The target was 2-amino-4-deoxychorismate dehydrogenase from Methanobacteriaceae, possibly a single domain of it. Its site spanned helices, loops and a strand, mixing hydrophobic side chains with charged ones.

Target sequence: MNVLGINTSPRELSNVKIALEAALDAASAKGAETEIVDVNKLTITPCQGDNYCKEHDSECALNDDMQDIYQKIEEADGIILASPIYFCDVNAQAKLVIDRLYSYFMNPKYAELFSNKKVSIIATNGAAPLEAFEGSLNTQMAAFEVLGFKTGDIINLDDNNVPGAINDKEEQLQKARDLGENLI

Starting binder, 68 residues: NRRKARIKAIYEYNQMQLFRNILSKLREAAKMGINSPEAKKKRDEARESFREELLRISAEHKKKLAEN

Predicted complex (target, then binder):
């Protein structure tokens, strides 16, 4: 059982990465193999809208670090997208990855492959409860669901502007652990 | 050729109708609470129906392309 964590935070001592690590540690304690991809350390060009993938069995024409993410997604059984909320939605780094997953859209081979995989979302924000960004996070989950992925959990961890603040928030860390356990 | 272009256009139309259908169902489920078990069940049902229909229209498309 392989679980892939996709960390989209650009910051050192990132609260959302700490939450992601807690979720992955909990999945590992139940026997999963885990891996983190740090998107901000990668070179990913935004989708160019060229539709090359639609004529080439979902292969994207761009030869950049997204190619490694495609492979890891295809091999994983569970995926956690971990993103801070930047200005009412997941951050730009998250959207770079999500937009490039359009390559899989409407390909029945990948709809079949993804049908046994589960996606969960961890978000952090500074000022607002989950309800404030529920629409945005549901929309990003829907992007995965239309690709064929099973629906996991969506959590939004409030009051996390200060780097490392989540280390003092055991209730939030436990929500992240529960999310990781529910992927198994 | 024009026959293959027509077959592709119909397939793309069917794909778009299928997409509109699943988005509608997912939006209805979202109104039930983001993590509720009932919402997750309805989202899973919508996704499964979408996958089954995508497989069906893809198989029909391949069959149409193979006919003379």

The binder lay against this site with two helices and their connecting loop. All structures were computed, and changes in binding came from a prediction model's rating of each interface, not from measurement. Each design was built from and compared with the reference, the best binder up to that point. All edits were to the binder.

## Design 1: position 55

Editing leucine 55 to isoleucine left predicted affinity about level. In the second helix, leucine had touched the target's Pro108 and Glu112, while isoleucine reached only Glu112, suggesting that this Pro108 contact was dispensable. The reference stood.

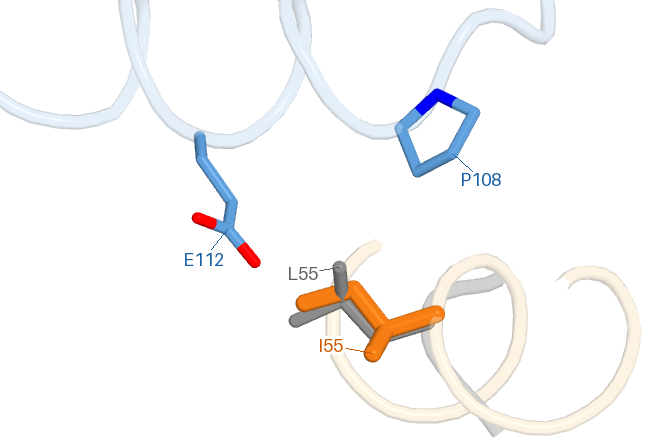
Leucine 55 to isoleucine beside target Pro108 and Glu112, with the old side chain gray, the new one orange and target residues blue. The close-ups each come from a single predicted structure, whose polar contacts are dashed; a bond that most other predictions lack is treated as absent in the text.

## Design 2: position 33

With glycine 33 to arginine, predicted affinity fell sharply. This loop glycine had only grazed the target's Glu134, and the variant could not be placed reliably. The loop may have needed glycine's small size or backbone freedom. The edit was dropped.

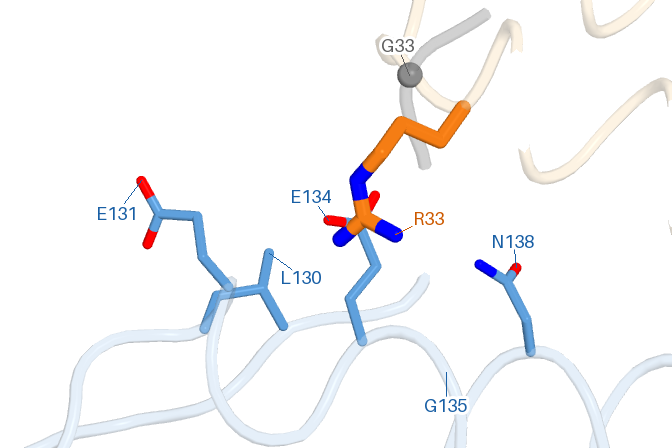
Glycine 33 to arginine, laid onto the earlier pose near target Glu131, Glu134 and Asn138.

## Design 3: positions 34 and 43

Isoleucine 34 to proline with arginine 43 to isoleucine scored below the reference. Ile34, in the loop, had contacted the target's Leu130, Glu134 and Ile154, its backbone hydrogen bonding to Glu134. Arg43, in the second helix, had formed a salt bridge with target Glu145. The new binding mode was uncertain, but proline lacks a backbone NH and isoleucine a charge, so either could have hurt. Neither was kept.

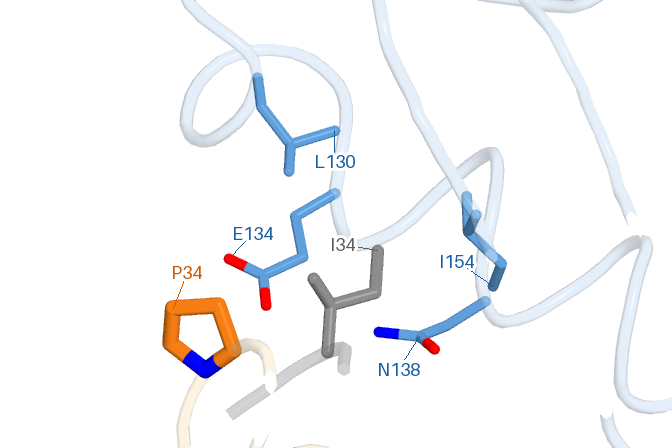
Isoleucine 34 to proline, laid onto the earlier pose near target Leu130, Glu134 and Ile154.

## Design 4: positions 30 and 51

Alanine 30 to arginine with arginine 51 to valine was predicted to bind better. In the first helix, Arg30 lay against the target's Asn138 and hydrogen bonded to its backbone, where alanine had hardly reached. In the second, Val51 gave up a salt bridge to target Glu112, kept the Ala111 contact and added Ser115. The binder's Lys8 also lost its salt bridge to target Glu55. Longer reach at 30, a compact fit at 51 or both may have helped. This became the reference.

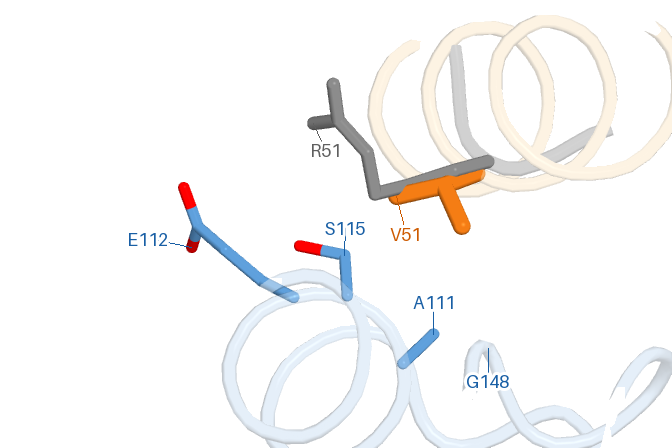
Arginine 51 to valine beside target Ala111, Glu112 and Ser115.

## Design 5: positions 40 and 51

Predicted affinity fell with lysine 40 to glutamine and valine 51 to leucine. In the second helix, Gln40 traded a salt bridge with the target's Asp153 for hydrogen bonds to Thr151, while Leu51 kept target Ala111 but lost Ser115. The missing charge or a poorer fit could have been responsible, and both edits were discarded.

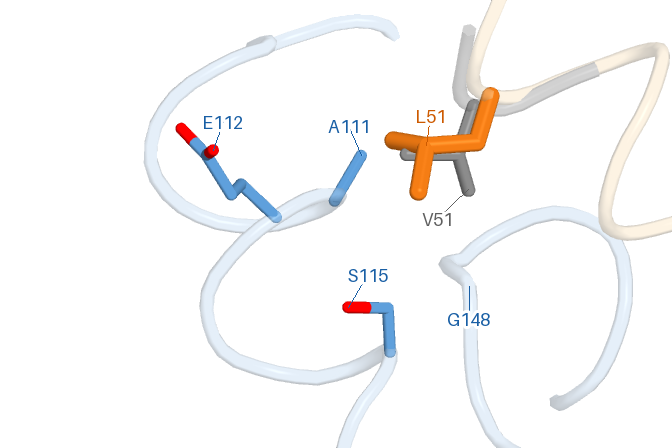
Valine 51 to leucine beside target Ala111 and Ser115.

## Design 6: positions 30 and 54

Arginine 30 to isoleucine with leucine 54 to methionine scored far below the reference. Ile30 still touched the target's Asn138, but its side chain could not hydrogen bond. Met54, in the second helix, added target Ala111 to leucine's contacts with Met106 and Pro108. These changes did not clearly explain so large a drop. The reference was unchanged.

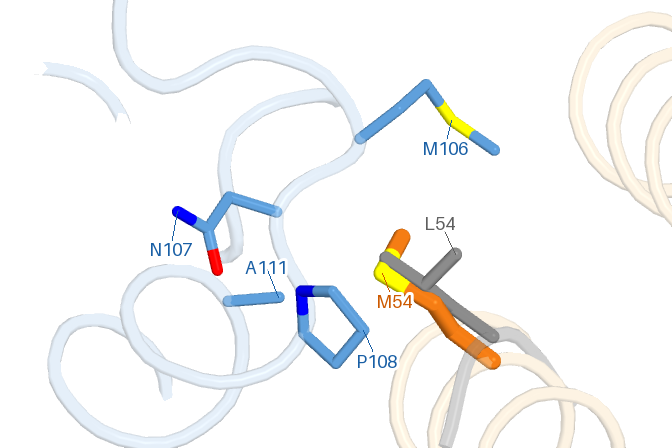
Leucine 54 to methionine beside target Met106, Pro108 and Ala111.

## Design 7: position 51

Valine 51 to isoleucine was predicted to bind about as well as the reference. Isoleucine kept the target's Ser115 and exchanged Ala111 for Gly148. Both side chains are hydrophobic and branch near the backbone, which may have made them interchangeable. Valine stayed.

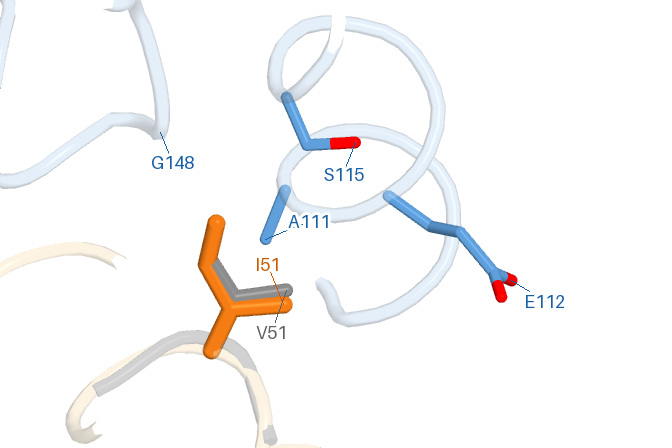
Valine 51 to isoleucine beside target Ala111, Ser115 and Gly148.

## Design 8: positions 15 and 40

Glutamine 15 to methionine with lysine 40 to histidine brought a large fall in predicted affinity. Met15, in the first helix, touched the target's Met106 as glutamine had. His40 hydrogen bonded to the backbone of target Gly152 instead of pairing with Asp153. As in design 5, the lost charge pair was a plausible but unisolated cause. Neither edit was retained.

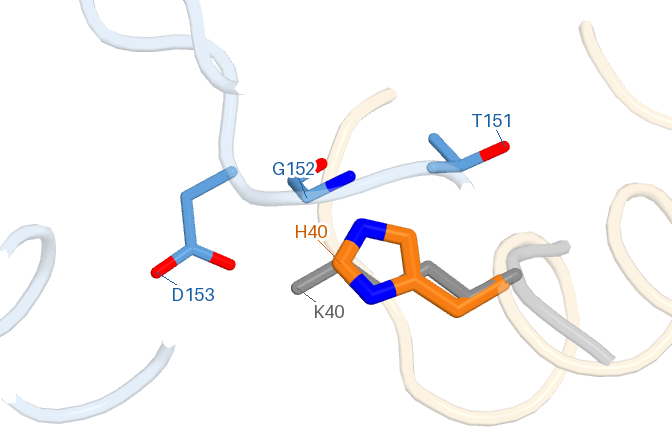
Lysine 40 to histidine beside target Gly152 and Asp153.

## Design 9: positions 15 and 26

The design with glutamine 15 to alanine and leucine 26 to methionine was predicted to bind worse. Ala15 scarcely reached the target's Met106, and Met26 kept target Glu145 but lost Ala142. The binder's Phe19 also left Met106. Thinner packing along the first helix may have been the cost, and the reference held.

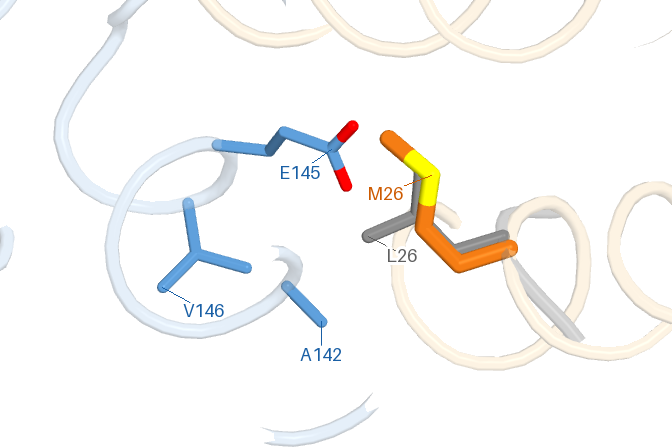
Leucine 26 to methionine beside target Ala142 and Glu145.

## Design 10: position 47

Predicted affinity rose with arginine 47 to isoleucine. Arginine, in the second helix, had hydrogen bonded to the backbone of the target's Gly148 and Phe149. Isoleucine lost those bonds, stayed against both residues and Lys150, and added Glu145. The binder's Arg30 also gained a salt bridge to target Glu145. A compact hydrophobic group probably suited this loop better than a positive charge beside target Lys150. The edit was carried forward.

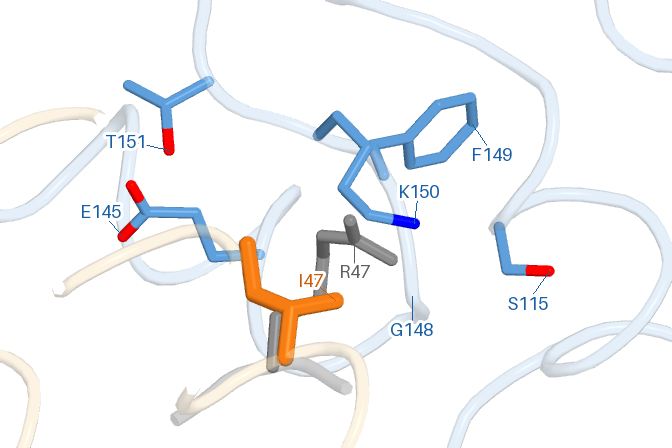
Arginine 47 to isoleucine beside target Glu145, Gly148, Phe149 and Lys150.

## Design 11: position 51

Valine 51 to glycine scored below the reference. Contact with the target's Ala111 and Ser115 vanished, and the binder's Ile47 and Leu55 each lost a contact too. Glycine likely left a gap and may have loosened the helix, so valine remained.

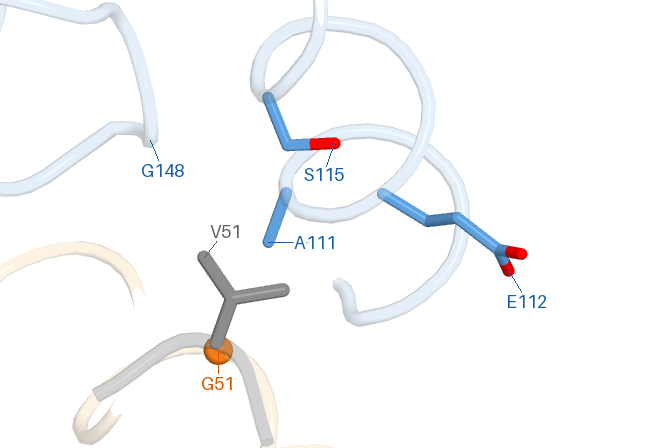
Valine 51 to glycine beside target Ala111 and Ser115.

## Design 12: positions 26 and 44

Leucine 26 to phenylalanine with aspartate 44 to glycine was predicted to bind much worse. Phe26 added the target's Ala142 to its Glu145 contact, but the binder's Ile22 lost target Val146. In the second helix, Gly44 gave up aspartate's contact with target Lys150 and its hydrogen bond to the Thr151 backbone. Crowding at 26 or the missing anchor at 44 could have been the cause. Both edits were set aside.

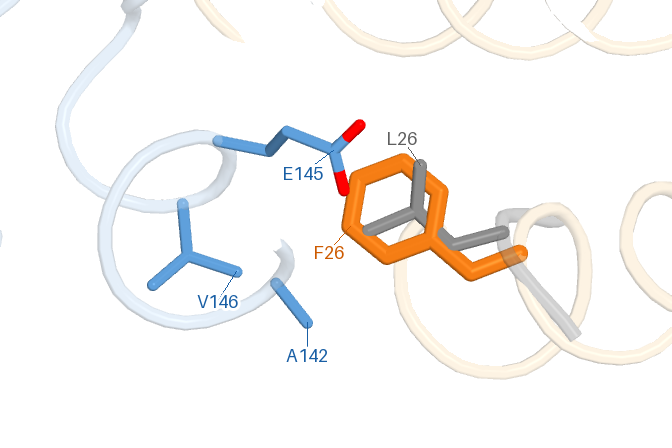
Leucine 26 to phenylalanine beside target Ala142, Glu145 and Val146.

## Design 13: position 23

Predicted affinity hardly moved with leucine 23 to glutamate. This first-helix leucine had only brushed the target's Val146, and glutamate made no lasting contact. The binder's Arg30 lost its bonds to target Asn138 and Glu145, suggesting that they were not essential. Leucine was kept.

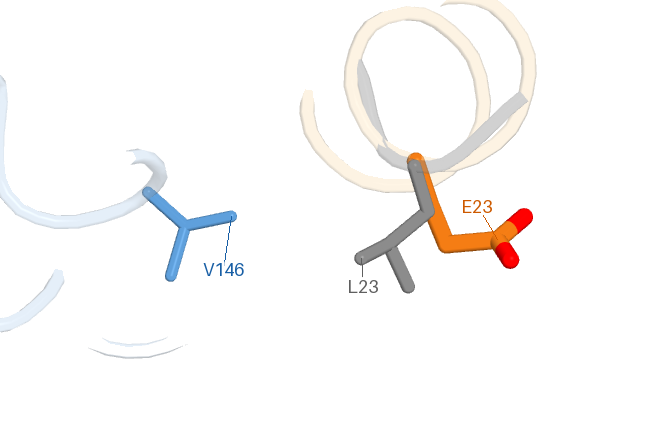
Leucine 23 to glutamate near target Val146.

## Design 14: positions 26 and 54

Leucine 26 to glutamine with leucine 54 to histidine lowered predicted affinity steeply. Gln26 gained a hydrogen bond to the target's Glu145 and contact with Ala142. His54 still met target Met106 and Pro108, though the binder's Phe50 lost Met106. Burying polar groups in place of leucines may have cost more than the new bond returned. The reference stayed.

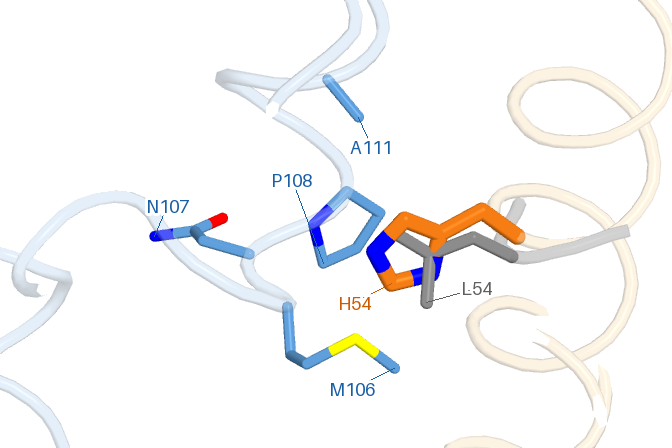
Leucine 54 to histidine beside target Met106 and Pro108.

## Design 15: positions 34 and 44

Isoleucine 34 to tyrosine with aspartate 44 to glutamate scored below the reference. Tyr34 kept the target's Asn138 and Ile154 but lost Glu134. Glu44 lost both target Lys150 and the hydrogen bond to Thr151. The larger side chains seemed to fit less closely, and neither was adopted.

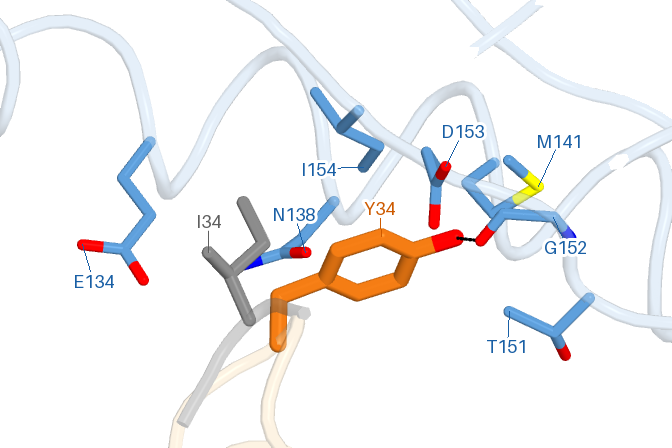
Isoleucine 34 to tyrosine beside target Glu134, Asn138 and Ile154.

## Design 16: positions 34 and 44

With isoleucine 34 to threonine and aspartate 44 to asparagine, predicted affinity rose. Thr34 stayed against the target's Glu134 and Ile154 and formed hydrogen bonds to Glu134 and Asn138. Asn44 kept aspartate's contacts with target Lys150 and the Thr151 backbone, adding a bond to the Thr151 side chain. Both gained hydrogen bonds without extra bulk, a likely benefit, though their shares were not separated. This became the reference.

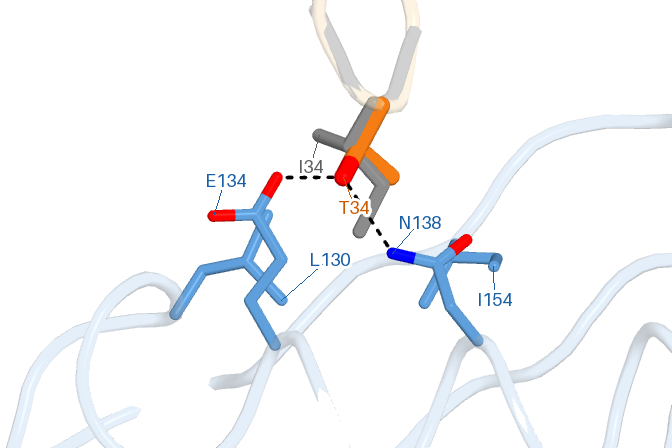
Isoleucine 34 to threonine beside target Glu134, Asn138 and Ile154.

## Design 17: position 18

Leucine 18 to isoleucine scored level with the reference. This first-helix position went from no stable contact to a faint one with the target's Met106, which the binder's Phe19 also regained. These additions apparently mattered little, and the edit was not kept.

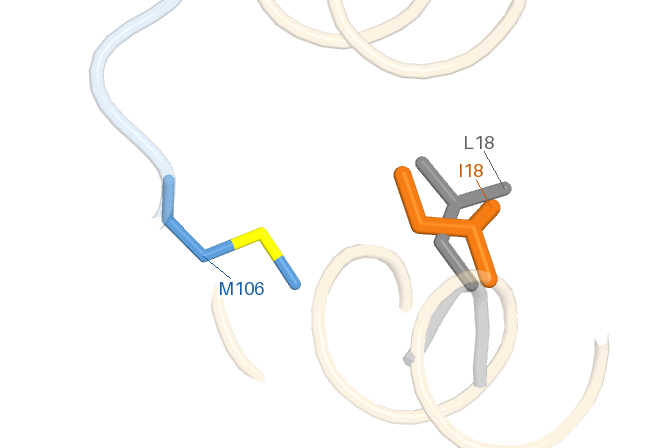
Leucine 18 to isoleucine near target Met106.

## Design 18: positions 30 and 50

Arginine 30 to histidine with phenylalanine 50 to glutamine was predicted to bind worse. His30 touched the target's Asn138, as arginine had. In the second helix, Gln50 swapped the ring's contact with target Met106 for a hydrogen bond to the Val146 backbone. Lost hydrophobic cover was a plausible cause, though not isolated. Both edits were dropped.

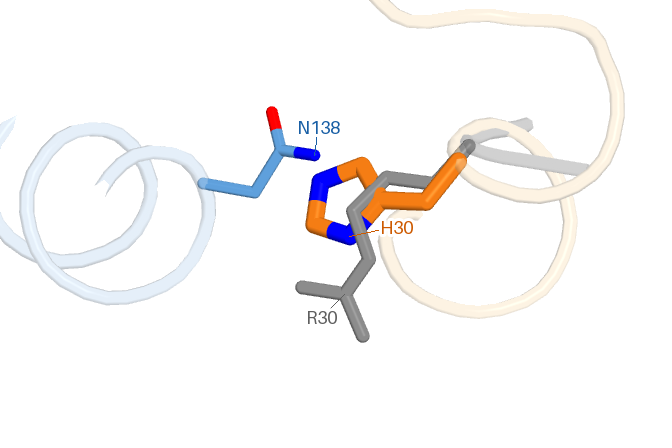
Arginine 30 to histidine beside target Asn138.

## The final binder

Design 16 was the best overall, scoring far above the start with a confidently predicted interface. It carried Arg30, Thr34, Asn44, Ile47 and Val51.

Final sequence: NRRKARIKAIYEYNQMQLFRNILSKLREARKMGTNSPEAKKKRNEAIESFVEELLRISAEHKKKLAEN

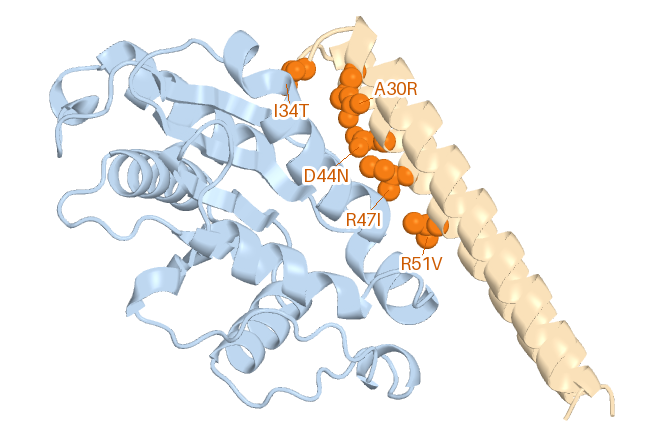
The final complex, with the target pale blue, the binder pale orange and side chains that differ from the start as orange spheres.

## What the target wanted

The predictions favored compact hydrophobic residues on the binder's second helix: isoleucine at 47 against the target's Gly148 to Lys150 loop, and valine or isoleucine at 51 by Ser115. The binder's Phe19, Ile22, Phe50 and Leu54 covered the target's Phe105, Met106, Pro108 and Val146, while binder Leu26 lay against Glu145.

Elsewhere, the predictions favored small hydrogen-bonding groups, with binder Thr34 meeting target Glu134 and Asn138, and binder Asn44 meeting Thr151. They also favored keeping the binder's Arg30 by target Asn138, and its Lys40 and Arg43 opposite Asp153 and Glu145. These preferences rested on paired edits.

The clearest things to avoid in the binder were arginine at 33 and glycine at 51. Paired edits also argued against proline or tyrosine at 34, glycine or glutamate at 44, and replacing Gln15, Leu26, Phe50 or Leu54.